Recognition of a chorismate mutase domain by a helical minibinder

The site on this chorismate mutase domain-containing protein from Bacilli posed a problem of mixed chemistry. Leucine, isoleucine and valine side chains lay among lysines and other polar groups on a largely helical surface. A binder had to cover the nonpolar patches while compensating their polar neighbours for any water it displaced.

Target sequence: MLEEQYQKIDGIDQQLAALFEQRMAVVDEIAQIKFDNQIGLTNIQREKAVMDQRLAAVEEPKFEPYIVDLYQTMILIAKQYQVKKMKALKEQAEA

Starting 65-residue minibinder: MSNAQELRIMRSILRKALNQGYTYEEADKGTVLFVDYVDDIPDSTSEDEAVDMIIKLLKEYVANQ

Backbone model:
């Protein structure tokens, strides 16, 4: 009964996972650049811009609250990753 | 502590700090402080205790700015 719908979601999830990995690869590069240039971790203006751009691109209003939650979560995950990477780089440099 | 537990604590820090009247920038600093010091938090610490520890540190940080 739901087999076709589950197969559609499985296919979509493969694309989402690949794109998320690409996003994290860029986050990794950004963390390295911030460490190398002594740039502070958080750019509130950039985080706001990311959210505003995604809200402006929403075409189906009923999905808007879920898209907001998704991007808030992805921003936190990126922050978690960058703090840990920059801490590890700092510890390596001081060892 | 697992990444999932850390994310739950980060969300709780953000929410609790905003509810206590901190700006988003100040609440965000709380999440950064947590992740930066998470390895030094005793394993016996509950998620609620970790949130409260960080909110206390955030209060001191903001008071000294």

All structures and outcomes described here were computed, and none was tested in the laboratory.

On the binder's first helix, Asn3 and Glu6 initially met target Gln80 and Lys84, Leu7 and Met10 lay against the patch around target Leu76, and Arg11 hydrogen-bonded to target Thr73. On its second helix, Tyr24 and Glu25 touched target Ile44, Asp28 linked target Thr42 and Lys79, and Val32, Val35 and Asp36 followed the target helix from Lys79 to Lys87. This sequence served as the current lead at the outset.

1. T31Q+Y61W increased predicted affinity. Binder Thr31 had scarcely reached target Lys79, whereas the longer glutamine hydrogen-bonded to it. Position 61, on the binder's third helix, made no lasting target contact before or after. The new bond was a plausible source of the gain, although the replacements were not tested separately. This design became the current lead.

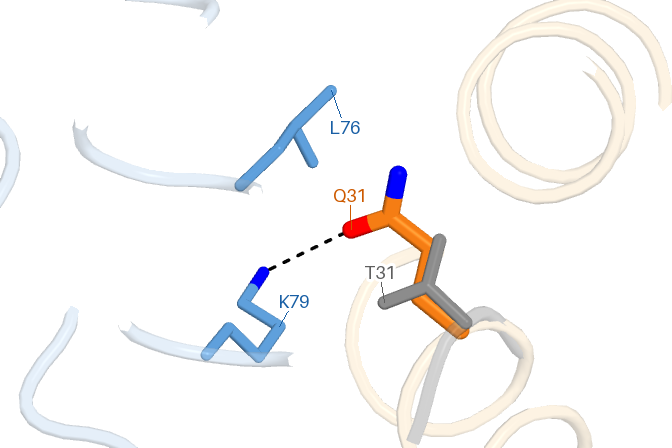
T31Q beside target Leu76 and Lys79, with the old side chain gray, the new one orange and target residues blue. Each close-up shows one of several predicted models, with close polar atoms joined by dashes; the description keeps to bonds found in a majority of the models.

2. L7Q+R11L+D28N+Q31R made binding far less likely, by the model. No reliable pose emerged, and the lead was kept. Possible causes included placing a polar amide where binder Leu7 had covered target Leu76 and Ile77, and removing the charge through which binder Asp28 had paired with target Lys79.

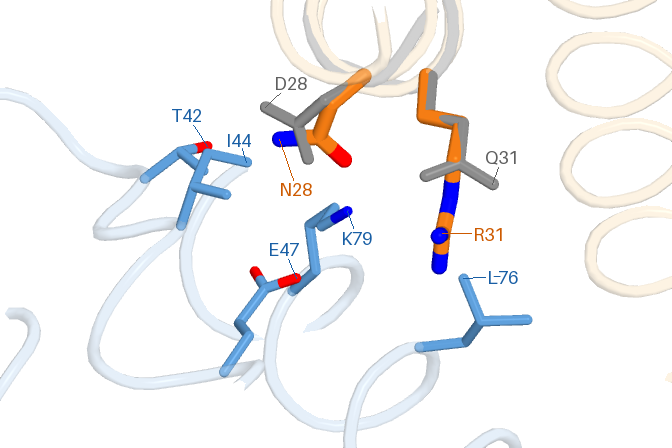
D28N+Q31R laid onto the earlier pose, near target Thr42, Glu47 and Lys79.

3. With S12M+V32L+D36E+L57V, predicted binding was stronger. Binder Leu32 retained valine's contacts with target Lys79 and Val83 and also reached Leu41, perhaps burying more nonpolar surface. Binder Glu36 preserved a backbone hydrogen bond to target Lys87, while positions 12 and 57 stayed off the interface. Binder Tyr24 also gained a hydrogen bond to target Glu47. All four replacements passed into the current lead, their individual contributions unresolved.

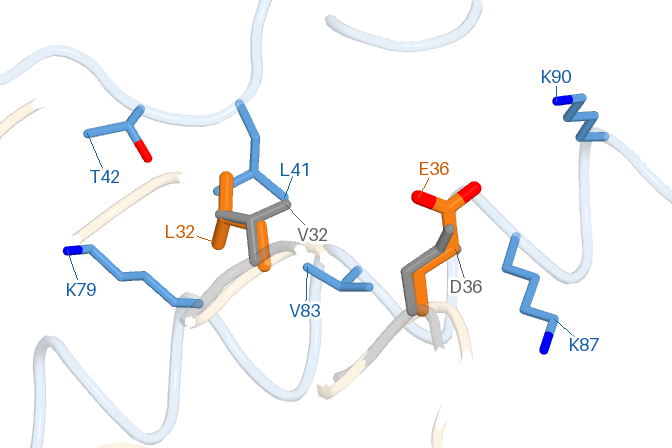
V32L+D36E with target Leu41, Lys79, Val83 and Lys87.

4. E6N+E25F decreased predicted affinity sharply. Binder Asn6 still hydrogen-bonded to target Gln80 but could not reproduce glutamate's salt bridge to Lys84, and binder Asn3 and Leu7 lost contact with that glutamine. Binder position 25 moved from target Ile44 to Thr42. A loosened first helix may have explained the decline.

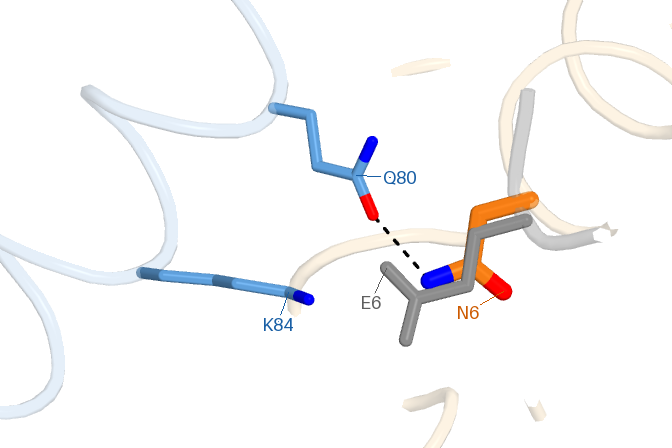
E6N with target Gln80 and Lys84.

5. D28Q+E36Q was predicted to be severely damaging. Binder Gln28 hydrogen-bonded to target Glu47 but gave up aspartate's hydrogen bond to Thr42 and salt bridge to Lys79. Because binder position 36 kept its backbone bond, suspicion fell mainly on position 28, although both replacements removed negative charge near target lysines.

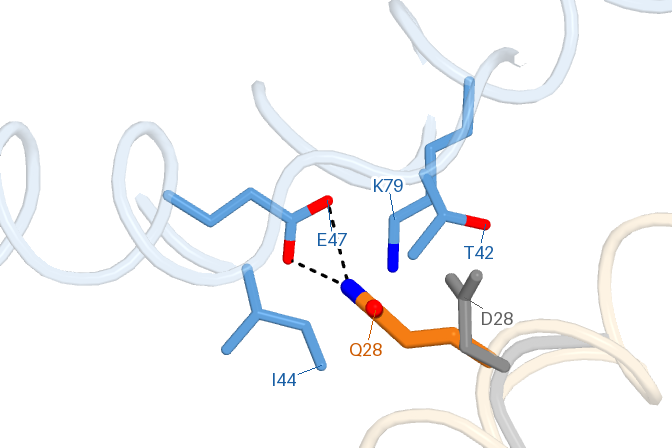
D28Q among target Thr42, Ile44, Glu47 and Lys79.

6. Predicted binding was much weaker for E6D+E25F. Binder Asp6 kept the charge but, being one methylene shorter, lost the bonds to target Gln80 and Lys84. Binder Phe25 retained contact with target Ile44 and added Thr42. Reach appeared to matter at position 6, though Phe25, shared with design 4, could also have been responsible.

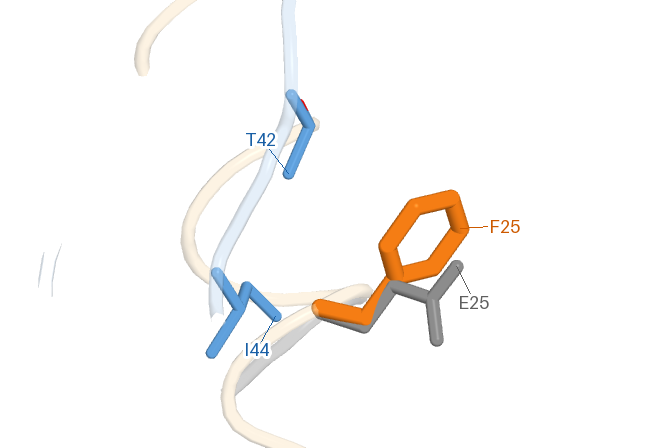
E25F beside target Thr42 and Ile44.

7. E25L+Y37E was much less likely to bind, by the model. The complex could not be placed with confidence. In the lead, binder Glu25 had rested on target Ile44 and binder Tyr37 had no regular partner, so the contacts did not explain so large a loss.

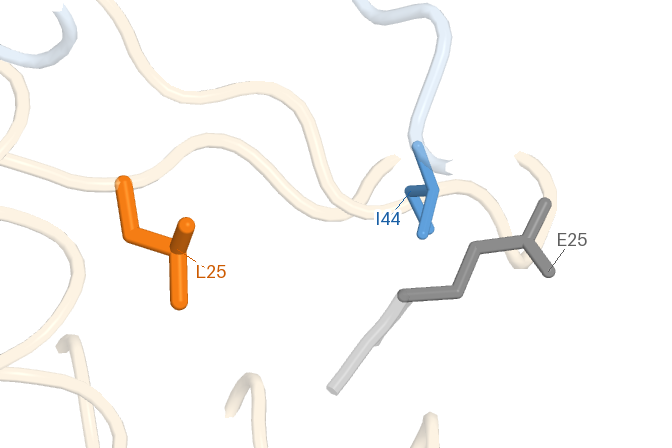
E25L superimposed on the earlier pose, beside target Ile44.

8. L7A+E25Q+V35L+D39N greatly decreased predicted affinity and left the pose uncertain. Alanine at binder position 7 would cover less of target Leu76 and Ile77, while leucine might crowd the place where binder Val35 had fitted against target Val83 and Lys84. Neither explanation was isolated.

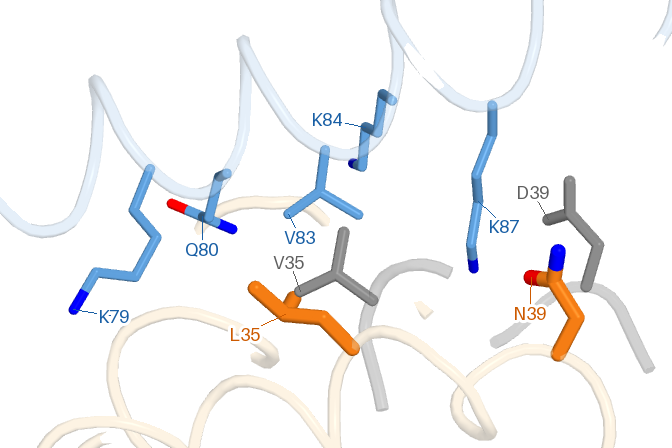
V35L+D39N with target Gln80, Val83, Lys84 and Lys87.

9. D28Y+L32V made predicted binding far weaker. Binder Tyr28 spread across target Leu41, Thr42, Ile44, Glu47 and Lys79, hydrogen-bonding to Glu47 and the Leu41 backbone, but the salt bridge was gone. Binder Val32 touched only target Val83. The ring's broad coverage apparently could not offset the lost charge pair and smaller neighbour.

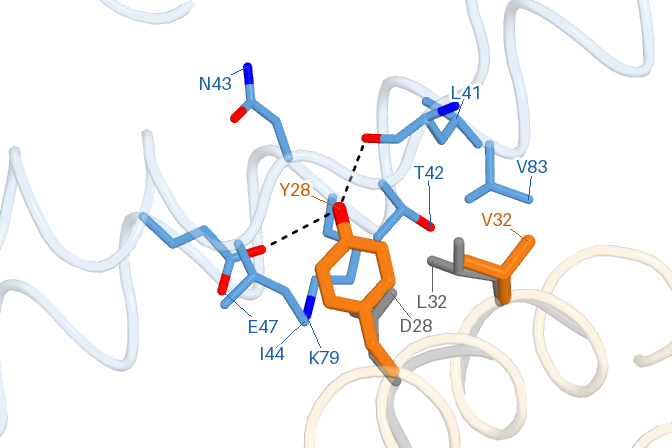
D28Y+L32V with target Leu41, Thr42, Glu47, Lys79 and Val83.

10. For N3M+Y37R, predicted affinity decreased. Binder Met3 still lay against target Gln80, but the backbone hydrogen bond to that residue and the bond to target Lys84 disappeared. Binder position 37 remained out of contact, suggesting that asparagine's polar interactions were the more direct loss.

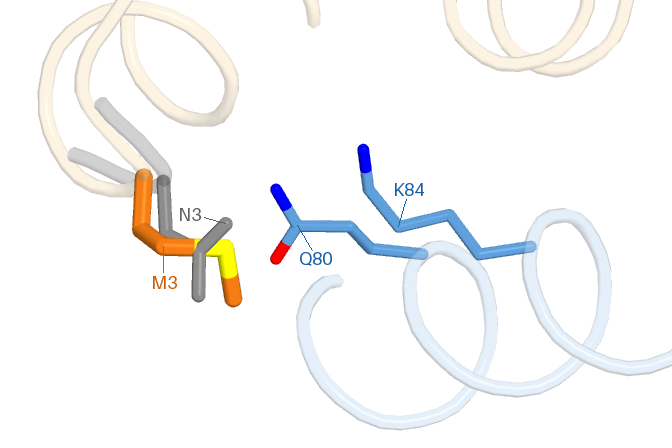
N3M beside target Gln80 and Lys84.

11. N3Y+E6S+L7Q+Q31V was predicted to be highly damaging, and no dependable arrangement was found. Binder Asn3, Glu6 and Leu7 had all converged on target Gln80, so replacing them together probably disrupted both the hydrogen bonding and the adjoining nonpolar packing.

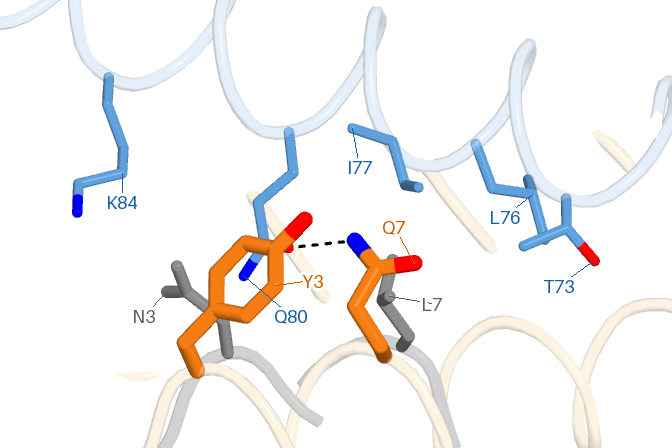
L7Q+N3Y with target Leu76, Ile77, Gln80 and Lys84.

12. N3E+E36G left the design far less likely to bind, by the model, with no trustworthy pose. Glutamate may have suited target Gln80 and Lys84 less well than binder Asn3 had. Glycine, a poor helix former, may have unsettled the binder backbone that had bonded to target Lys87.

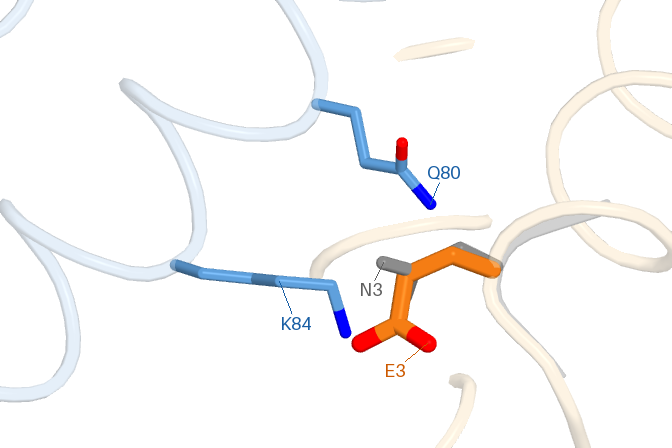
N3E near target Gln80 and Lys84.

13. L32I+Y37P weakened predicted binding. Binder Ile32 kept contact with target Leu41 and Val83 but not Lys79, and binder Pro37 only grazed target Lys87. Proline lacks a backbone amide hydrogen and may have strained the second helix.

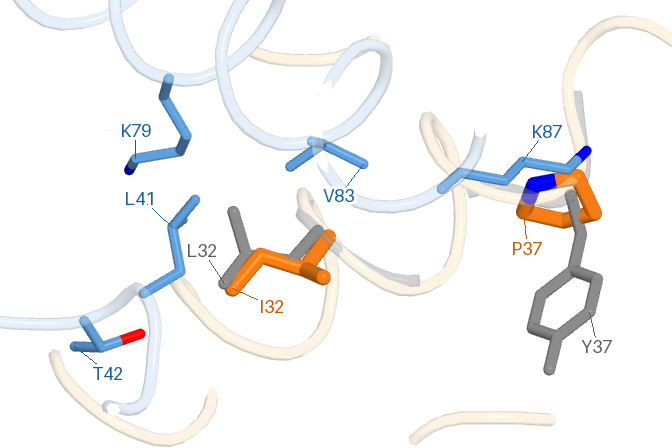
L32I+Y37P with target Leu41, Lys79, Val83 and Lys87.

14. E6D+Y24F brought a large decrease in predicted affinity. Binder Asp6 again fell short of bonding to target Gln80 and Lys84. Binder Phe24 stayed on target Ile44 but, lacking a hydroxyl, lost the bond to Glu47. This second decline with Asp6 supported a need for length there, without isolating it.

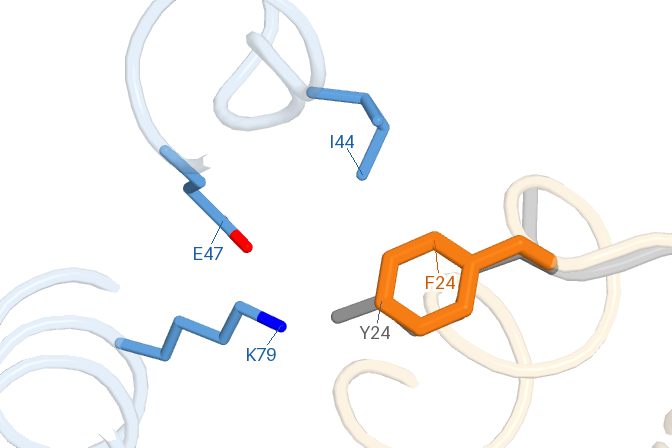
Y24F with target Ile44, Glu47 and Lys79.

15. With Q31F+L32T, predicted binding was much weaker. Binder Gln31 only brushed target Leu76 and Lys79 in the current lead, whereas phenylalanine settled against them. Binder Thr32 lost target Lys79 and brought a hydroxyl toward nonpolar Leu41 and Val83, a mismatch that may have outweighed the added packing.

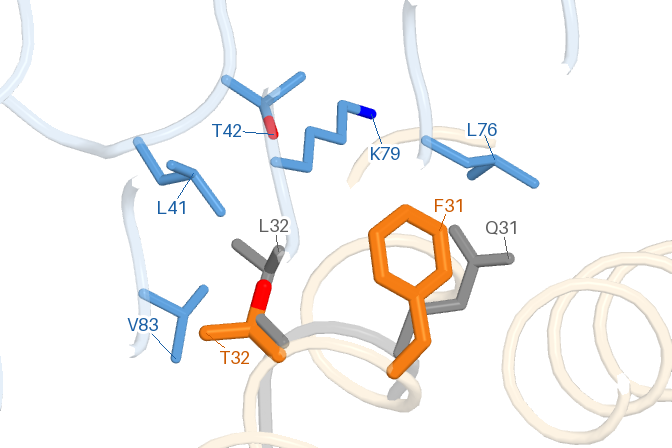
Q31F+L32T with target Leu41, Leu76, Lys79 and Val83.

16. Y24E+L32I was predicted to be advantageous. Binder Glu24 stayed against target Ile44 and exchanged tyrosine's hydrogen bond to Glu47 for a salt bridge to Lys48. Binder Ile32 covered target Leu41 and Val83, and binder Met10 regained target Lys79 and Gln80. Since L32I had also appeared in the weaker design 13, the new charge pair seemed the likelier benefit. Both replacements entered the current lead.

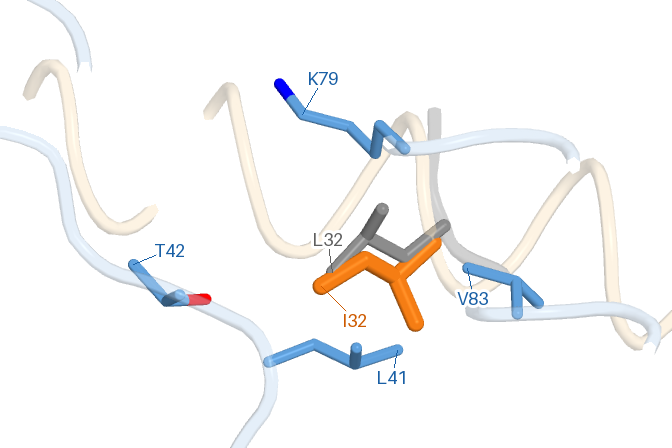
L32I among target Leu41, Thr42, Lys79 and Val83.

17. N3W+E24T+D28L+E36D made binding far less likely, by the model, and the pose was unresolved. Threonine and leucine removed the binder carboxylates that had paired with target Lys48 and Lys79, a plausible cost, while the bulky tryptophan may have disturbed the contacts around target Gln80.

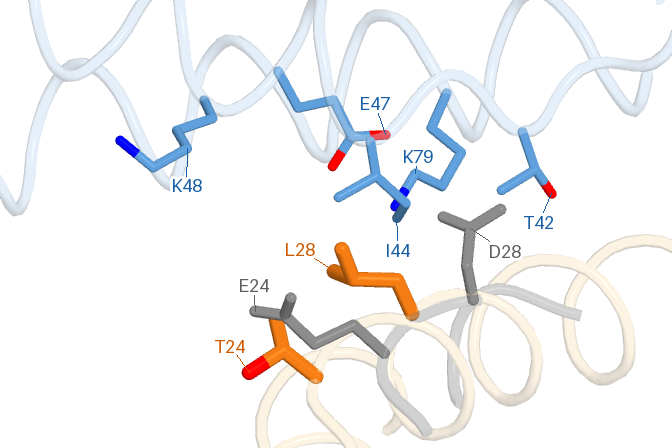
D28L+E24T with target Thr42, Ile44, Lys48 and Lys79.

18. E6Q+M10T decreased predicted affinity. Binder Gln6 offered target Lys84 a hydrogen bond in place of a salt bridge and no longer bonded to Gln80. Binder Thr10 hardly reached target Leu76, whereas methionine had spanned Leu76, Lys79 and Gln80. Either loss could have contributed, and the lead was retained.

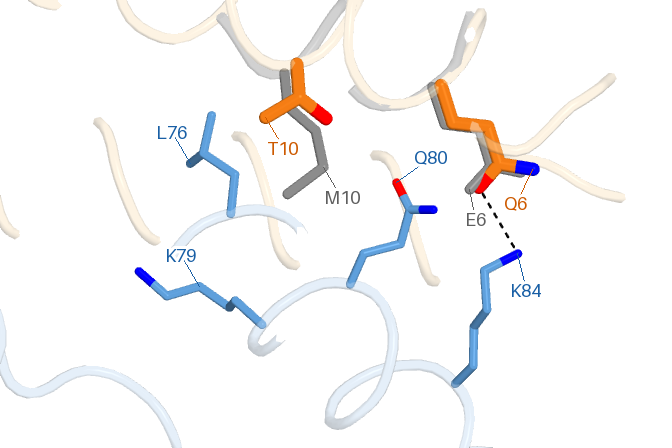
E6Q+M10T with target Leu76, Lys79, Gln80 and Lys84.

The best design overall was design 16, whose predicted binding was far stronger than that of the starting sequence and whose interface was modelled with confidence. It carried S12M+Y24E+T31Q+V32I+D36E+L57V+Y61W.

Final sequence: MSNAQELRIMRMILRKALNQGYTEEEADKGQILFVEYVDDIPDSTSEDEAVDMIIKVLKEWVANQ

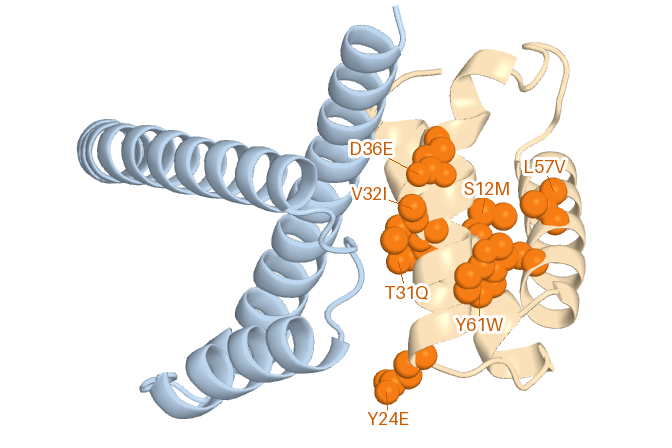
The whole final complex, with the target pale blue, the binder pale orange and side chains that differ from the start as orange spheres.

The predictions favored a binder that placed carboxylates within reach of the target's lysines: Glu6 for Lys84, Glu24 for Lys48 and Asp28 for Lys79, the last despite the like charge of nearby target Glu47. Binder amides supplemented these, Asn3 at target Gln80 and Lys84 and Gln31 at target Lys79, while binder Glu36 made a backbone bond to target Lys87. Nonpolar coverage came from binder Leu7 and Met10 around target Leu76, isoleucine or leucine at binder position 32 against target Leu41 and Val83, and binder Val35 beside that same valine.

The predictions disfavored designs that shortened or neutralized binder Glu6, neutralized Asp28, replaced Asn3 or Glu25, put small or polar residues at positions 7, 10 or 32, or introduced glycine or proline into the second helix. Because replacements always came in groups, these preferences remained inferences. Together they suggested that this target rewarded matched charge and reach more than added bulk.